# Mutating a minibinder against a DUF4124 domain-containing protein

The target was a DUF4124 domain-containing protein from Pseudomonadaceae: MRWFPVIWLLASLAGHAHAEIYRWVDDQGRVHFSQRPQPGSEVVVVKPQVIERDAQTRQSEENLRRIMEVRQTERDEEKALRLEQRKRQQLECDRMGKQLAQFDRRMYWYEEDASGKKVEVDTRRVQERRAEIQAMIRERC

The starting minibinder was: MDEIIILYLMDKFEDEIEENRDGVFEAEFLERAAHHVISKLNEIGINYERTPENVEYFMLLIAGILFPYVEELKKEAQ

In silico complex, binder last:
Amino acid sequence: MRWFPVIWLLASLAGHAHAEIYRWVDDQGRVHFSQRPQPGSEVVVVKPQVIERDAQTRQSEENLRRIMEVRQTERDEEKALRLEQRKRQQLECDRMGKQLAQFDRRMYWYEEDASGKKVEVDTRRVQERRAEIQAMIRERC
Amino acid sequence: MDEIIILYLMDKFEDEIEENRDGVFEAEFLERAAHHVISKLNEIGINYERTPENVEYFMLLIAGILFPYVEELKKEAQ
Repeated sequence: MRWFPVIWLLASLAGHAHAEIYRWVDDQGRVHFSQRPQPGSEVVVVKPQVIERDAQTRQSEENLRRIMEVRQTERDEEKALRLEQRKRQQLECDRMGKQLAQFDRRMYWYEEDASGKKVEVDTRRVQERRAEIQAMIRERC
Repeated sequence: MDEIIILYLMDKFEDEIEENRDGVFEAEFLERAAHHVISKLNEIGINYERTPENVEYFMLLIAGILFPYVEELKKEAQ
């Protein structure tokens, strides 16, 4: 999917780019470049470089372009997989956060006085499980 | 120079490019990108001497490629 928009964008750029680049220095001495004029900016003249290349070099560049298009498709697939993995991780982190909140709620609900206790909460076991979830969140999130 | 090749060689900088929201690039970034592109071109046999003139050429070439690319990214985010 990204290959088609990128290729299309490059074709559109040939019709839209006028190559005027503005350069200015900010109050901290940093140099910036933009296509929009700024107060105190100056136009940078891009000198065309005439690079004489024989037909052999042009053929190598064309072959490289074909290889890069295939590799870009492979990279786009890898990015999609990584994005999906991040989404799954975020859902898991959200689920663990909800589990943690339930432990806090359950601890308050089930603790009664010692005389009439209807539900005993094993505080040690609950705290160990709560700490495990907190540790997983810290490690994975 | 082929703009598709330049963009492909700039994959390392994709996050910095996509985080750019004002269409302004600092010289420090463009210089890093220019050195990287020159190195990659040399690795594949498209030889450019690393002179100040060639570095500046690639800085400005990269800027010209990135300005419309960042503008299009802003349109897609809307």

All structures and binding effects described here were computed rather than measured.

## Round 1: F25Y+E26D

Basically, F25Y+E26D pushed predicted binding downward. In the starting binder's loop, F25 made a backbone hydrogen bond with target F33, while E26 formed a salt bridge with target R30 and lay against H32. The mutant could not be placed reliably on the target, so its contacts offered no explanation. The starting design remained the incumbent.

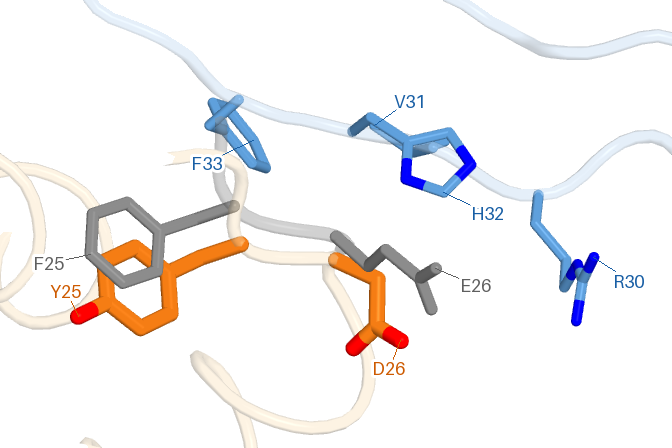
F25Y+E26D beside target R30, V31, H32 and F33, with old side chains gray, new ones orange and target residues blue. Dashes in these pictures mark polar contacts in a single prediction; the text counts only contacts that most of the models share.

## Round 2: L60H+E72V

Taken as a pair, L60H+E72V appeared to disfavor modelled binding and was dropped. In the binder's third helix, L60 had nestled against target F33, V44 and V46, and E72 against target L9. No dependable arrangement emerged for the mutant. Polar histidine plausibly suited the hydrophobic patch poorly, although E72V could also have contributed.

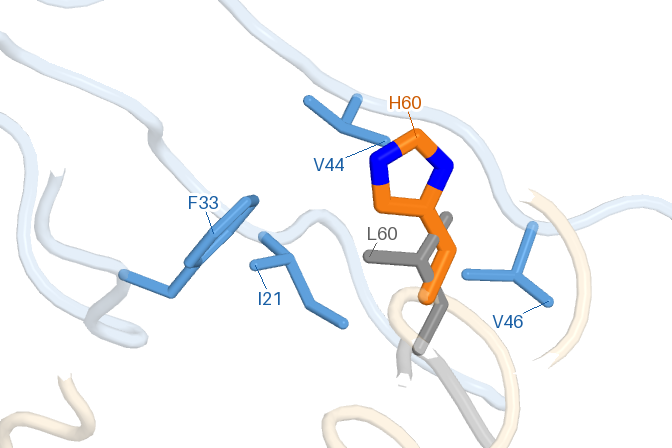
L60H with target I21, F33, V44 and V46.

## Round 3: Y8I+E26W

Y8I+E26W, compared with the incumbent, was predicted to enhance affinity and was carried forward. In the binder's first helix, Y8 had leaned on target M68 and R71, whereas the smaller I8 only grazed target L64. Binder W26 lay against target R30 and H32, giving up the salt bridge.

The binder also shifted: its I4 met target E61, its L7 met target E69, and its M10 made a backbone hydrogen bond to target R75. The benefit may have come from this repositioning, but neither mutation was tested alone.

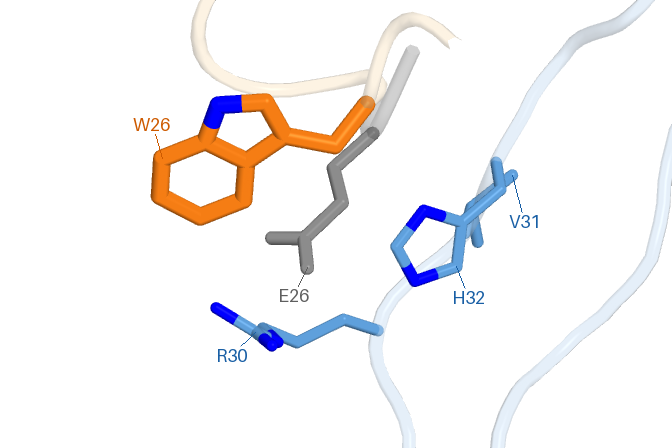
E26W with target R30, V31 and H32.

## Round 4: L60K+Y69W

L60K+Y69W pushed computed binding downward, and the incumbent stayed. Binder L60 had contacted target I21, F33, V44 and V46, but lysine merely skimmed V44 and V45. Binder position 69, also in the third helix, kept touching target L9, while the binder's loop lost contacts with target R30, H32 and F33. Burying a charge among nonpolar groups is costly, which made K60 the likelier cause.

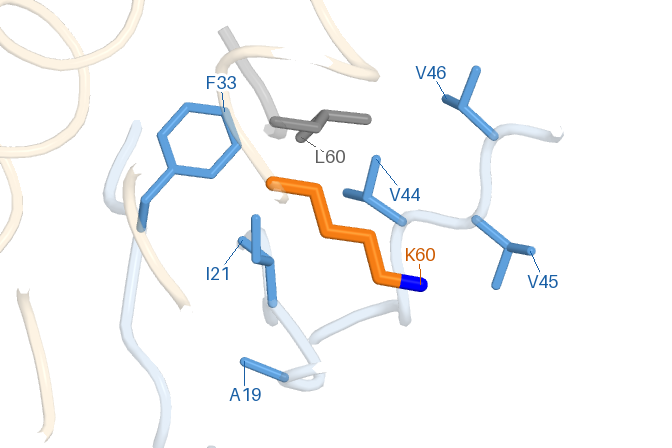
L60K with target I21, F33, V44, V45 and V46.

## Round 5: E14W+F25M

Taken together, E14W+F25M appeared to disfavor predicted binding and was discarded. E14, in the binder's first helix, had formed salt bridges with target R75 and K79. Tryptophan touched both but could not complement their charge. Binder M25 kept the backbone bond to target F33, so the lost salt bridges seemed the more plausible explanation.

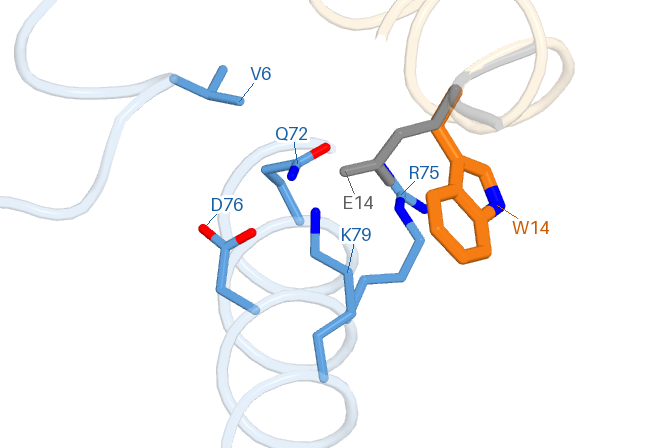
E14W with target Q72, R75, D76 and K79.

## Round 6: I44N+T51N

I44N+T51N was predicted to roughly preserve the incumbent's affinity and was not adopted. In the binder's second helix, I44 had touched target S60, E61 and L64, and asparagine retained only L64. Binder loop position 51 had no lasting contact either way. New contacts elsewhere, including binder I8 with target M68, may have balanced the losses.

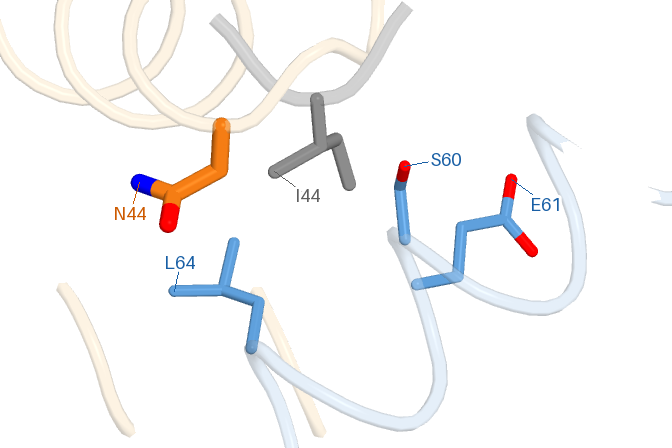
I44N with target S60, E61 and L64.

## Round 7: F25Y+W26Y

Basically, F25Y+W26Y moved predicted binding nowhere, leaving the incumbent in place. Binder Y25 kept the backbone bond to target F33, and binder Y26 covered target R30 and H32 as tryptophan had. These aromatic swaps seemed tolerated, which cast doubt on F25Y as the sole cause of the first round's decline.

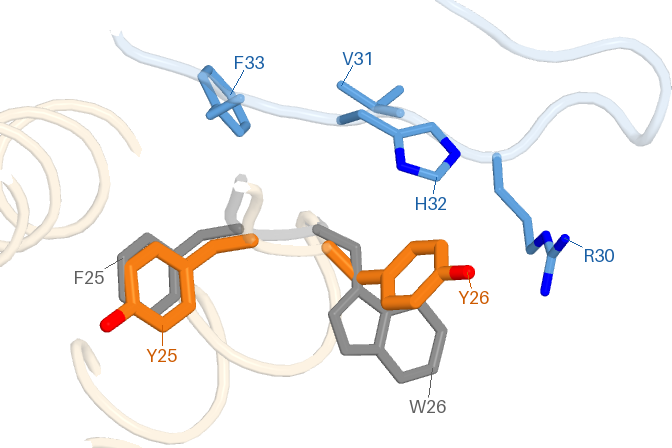
F25Y+W26Y with target R30, V31, H32 and F33.

## Round 8: E14K+I44L

As a pair, E14K+I44L appeared to strongly disfavor modelled binding and was rejected. Binder E14 had paired with target R75 and K79, and binder I44 had met target S60, E61 and L64. The mutant's placement was too uncertain to interpret. Repulsion between the new lysine and those two positive residues was a reasonable inference, though I44L could not be excluded.

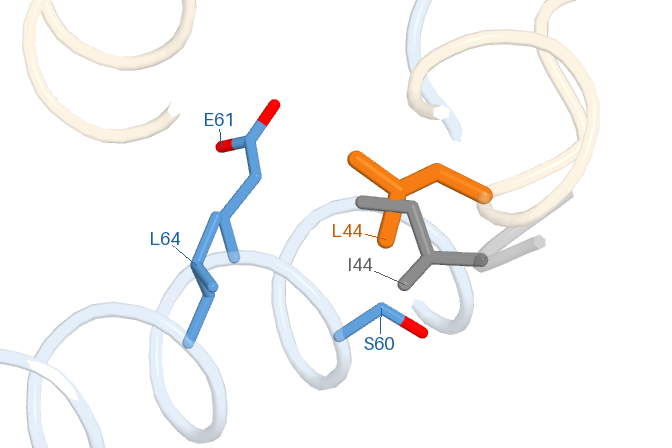
I44L with target S60, E61 and L64.

## Round 9: W26Q+I44N

W26Q+I44N, compared with the incumbent, was predicted to enhance affinity, and both mutations were kept. Binder Q26 touched target H32 but no longer R30, and binder N44 touched only target L64. Elsewhere, binder I8, D11 and I46 gained contacts with target M68, R71 and S60, respectively. Since I44N had been part of a neutral pair in round 6, the gain may have depended on W26Q or on the combination.

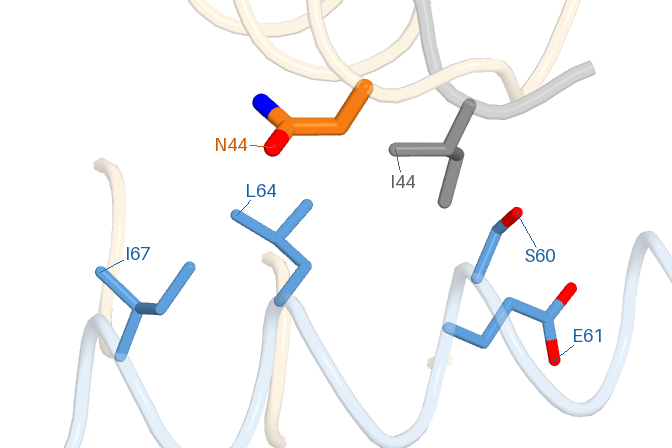
I44N with target S60, E61, L64 and I67.

## Round 10: F25Q+L30F

F25Q+L30F pushed expected binding downward and was set aside. Binder Q25 retained the backbone bond to target F33, and binder F30, in the second helix, rested on that same residue as leucine had. Farther away, contacts of binder D11 with target R71 and binder Y48 with target I51 were lost. The bulkier F30 may have nudged the binder, but the local contacts did not explain the result.

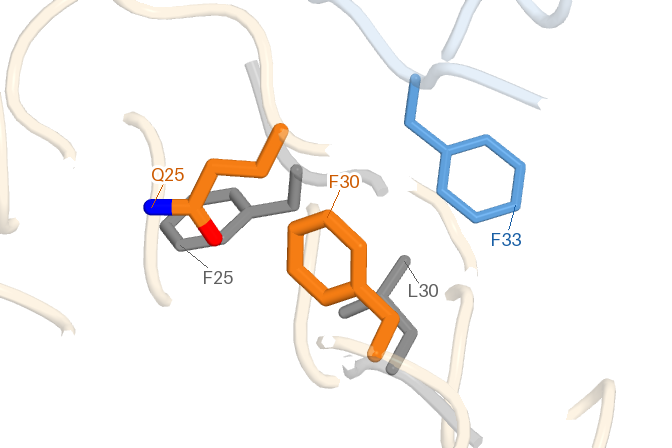
F25Q+L30F with target F33.

## Round 11: E3Q+E71Q

Taken together, E3Q+E71Q appeared binding-neutral in the predictions, so the incumbent stood. In the binder's first helix, E3 had rested against target R65, whereas Q3 only brushed R65 and E69. Binder position 71, in the third helix, hardly reached target R36 before or after. Neither charge seemed essential.

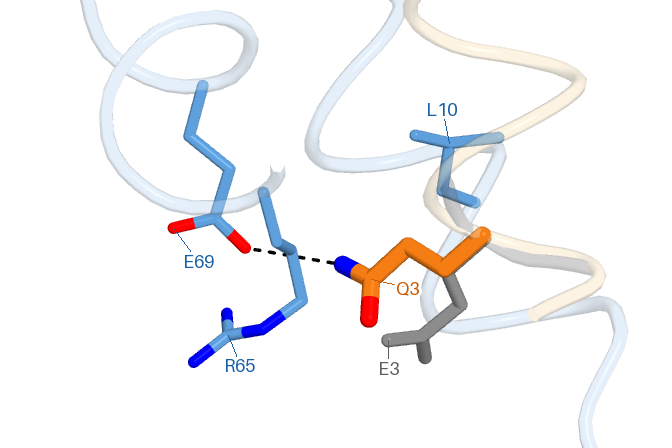
E3Q with target L10, R65 and E69.

## Round 12: I6H+Q26S

I6H+Q26S was predicted to leave affinity near the incumbent's and was not retained. In the binder's first helix, H6 lost the contact that isoleucine had made with target L10. Binder Q26 had lain against target H32, while the shorter serine only skimmed V31, H32 and F33. Both original contacts looked dispensable, although a new one between binder M1 and target E61 may have compensated.

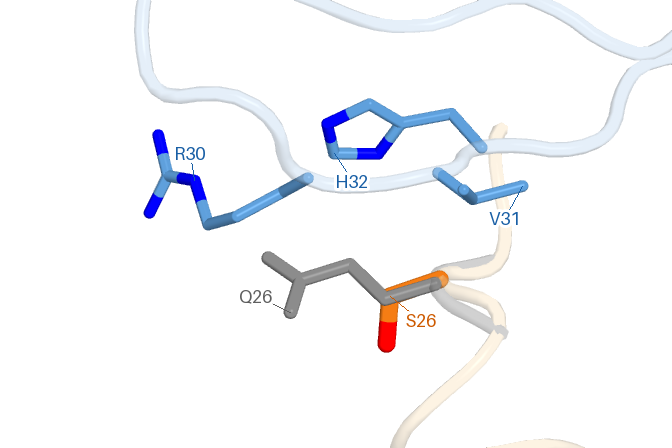
Q26S with target R30, V31 and H32.

## Round 13: D11A+Y57S

Basically, D11A+Y57S pushed modelled binding downward and was dropped. Binder D11 had touched target M68 and formed a salt bridge with R71, while binder Y57, in the third helix, had covered target V46 and Q49. Their small replacements made only glancing contacts. Lost charge pairing, lost aromatic surface or both could have accounted for the decline.

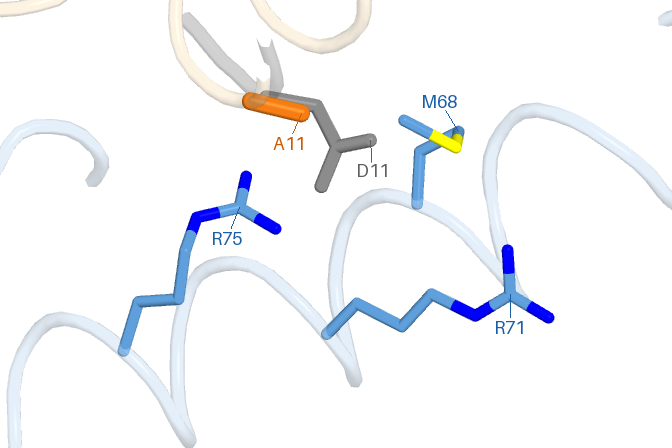
D11A with target M68, R71 and R75.

## Round 14: F25Y+A27E

Taken as a pair, F25Y+A27E appeared neutral for computed binding, and the incumbent remained. Binder Y25 and E27 preserved the backbone bonds to target F33 and V31, respectively, and the longer glutamate also reached F33. Such bonds use main-chain atoms, which probably explained why they survived both mutations.

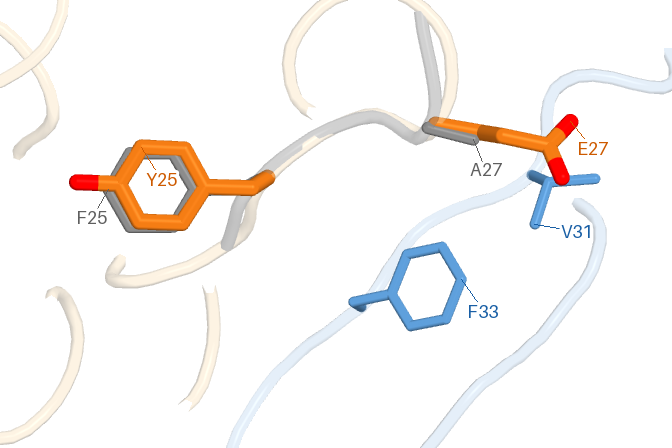
F25Y+A27E with target V31 and F33.

## Round 15: I6F+N54T

I6F+N54T, compared with the incumbent, was predicted to enhance affinity and was carried forward. Binder I6 had touched target L10, yet F6 found no consistent partner. In the binder's third helix, T54 only grazed target Q49, as asparagine had. These sites did not explain the gain, which may have been indirect: binder M1, A27 and E56 picked up contacts with target E61, F33 and V46, respectively.

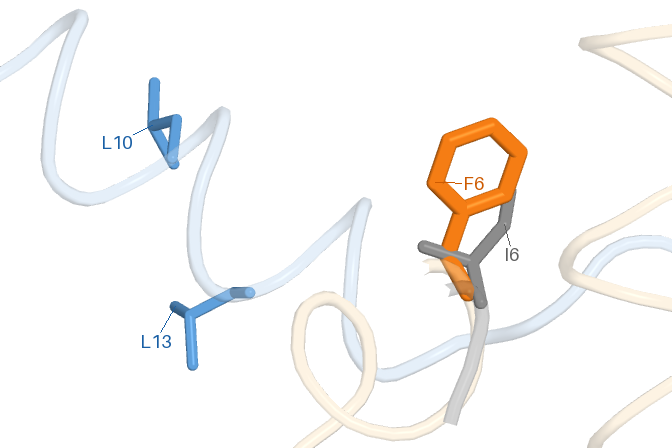
I6F with target L10 and L13.

## Round 16: G45L+L60W

G45L+L60W moved predicted binding essentially nowhere and was not adopted. Binder loop position 45 stayed at the fringe of target T57 and S60. Binder W60 kept leucine's contacts with target I21, V44 and V46 and added H18. The patch apparently accepted a larger hydrophobic side chain without rewarding it.

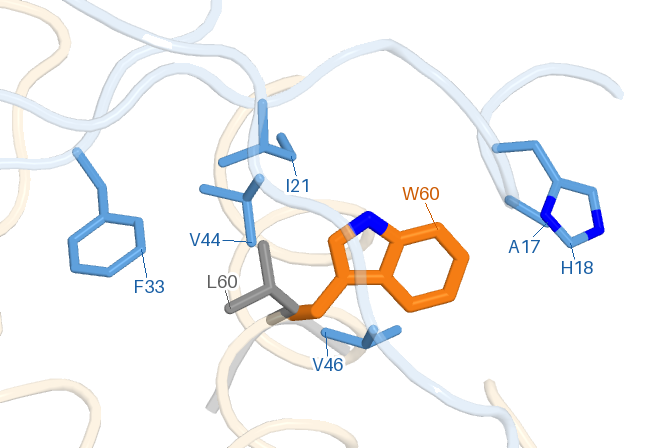
L60W with target H18, I21, F33, V44 and V46.

## The final design and what the predictions favor

The best design came from round 15 and was predicted to bind far better than the start, from which it differed by I6F+Y8I+E26Q+I44N+N54T.

Its sequence was: MDEIIFLILMDKFEDEIEENRDGVFQAEFLERAAHHVISKLNENGINYERTPETVEYFMLLIAGILFPYVEELKKEAQ

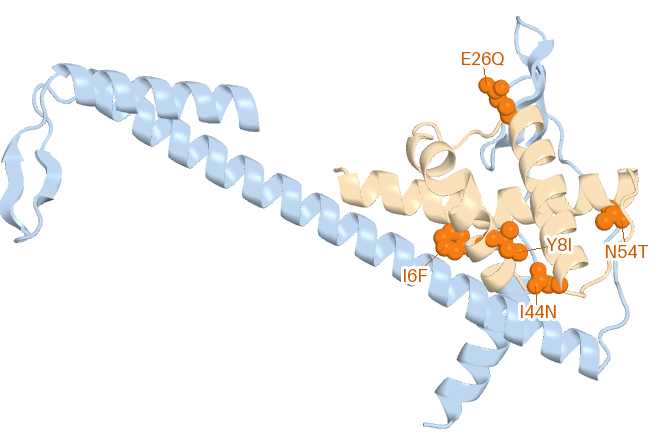
The final complex, with the target pale blue, the binder pale orange and side chains that differ from the start as orange spheres.

Along the target's helix, the predictions favored acidic residues at binder positions 11 and 14, facing target R71, R75 and K79. Hydrophobic binder residues I4, L7 and I8 covered the stretch around target L64 and M68, while a polar asparagine sufficed at binder position 44.

At the target's strands, the favored designs kept backbone hydrogen bonds from binder positions 25 and 27 to target F33 and V31, with either phenylalanine or tyrosine tolerated at 25. Binder V24, L30, Y57, L60 and F67 supplied the surrounding nonpolar and aromatic surface. Binder position 26 accepted varied side chains and needed no salt bridge.

Because mutations came in pairs, lessons about single positions remained inferences. Within that limit, the predictions favored keeping binder position 60 hydrophobic, avoiding histidine and lysine there, and argued against removing or reversing the charge at 14, trimming 11 and 57 together, or combining glutamine at 25 with phenylalanine at 30.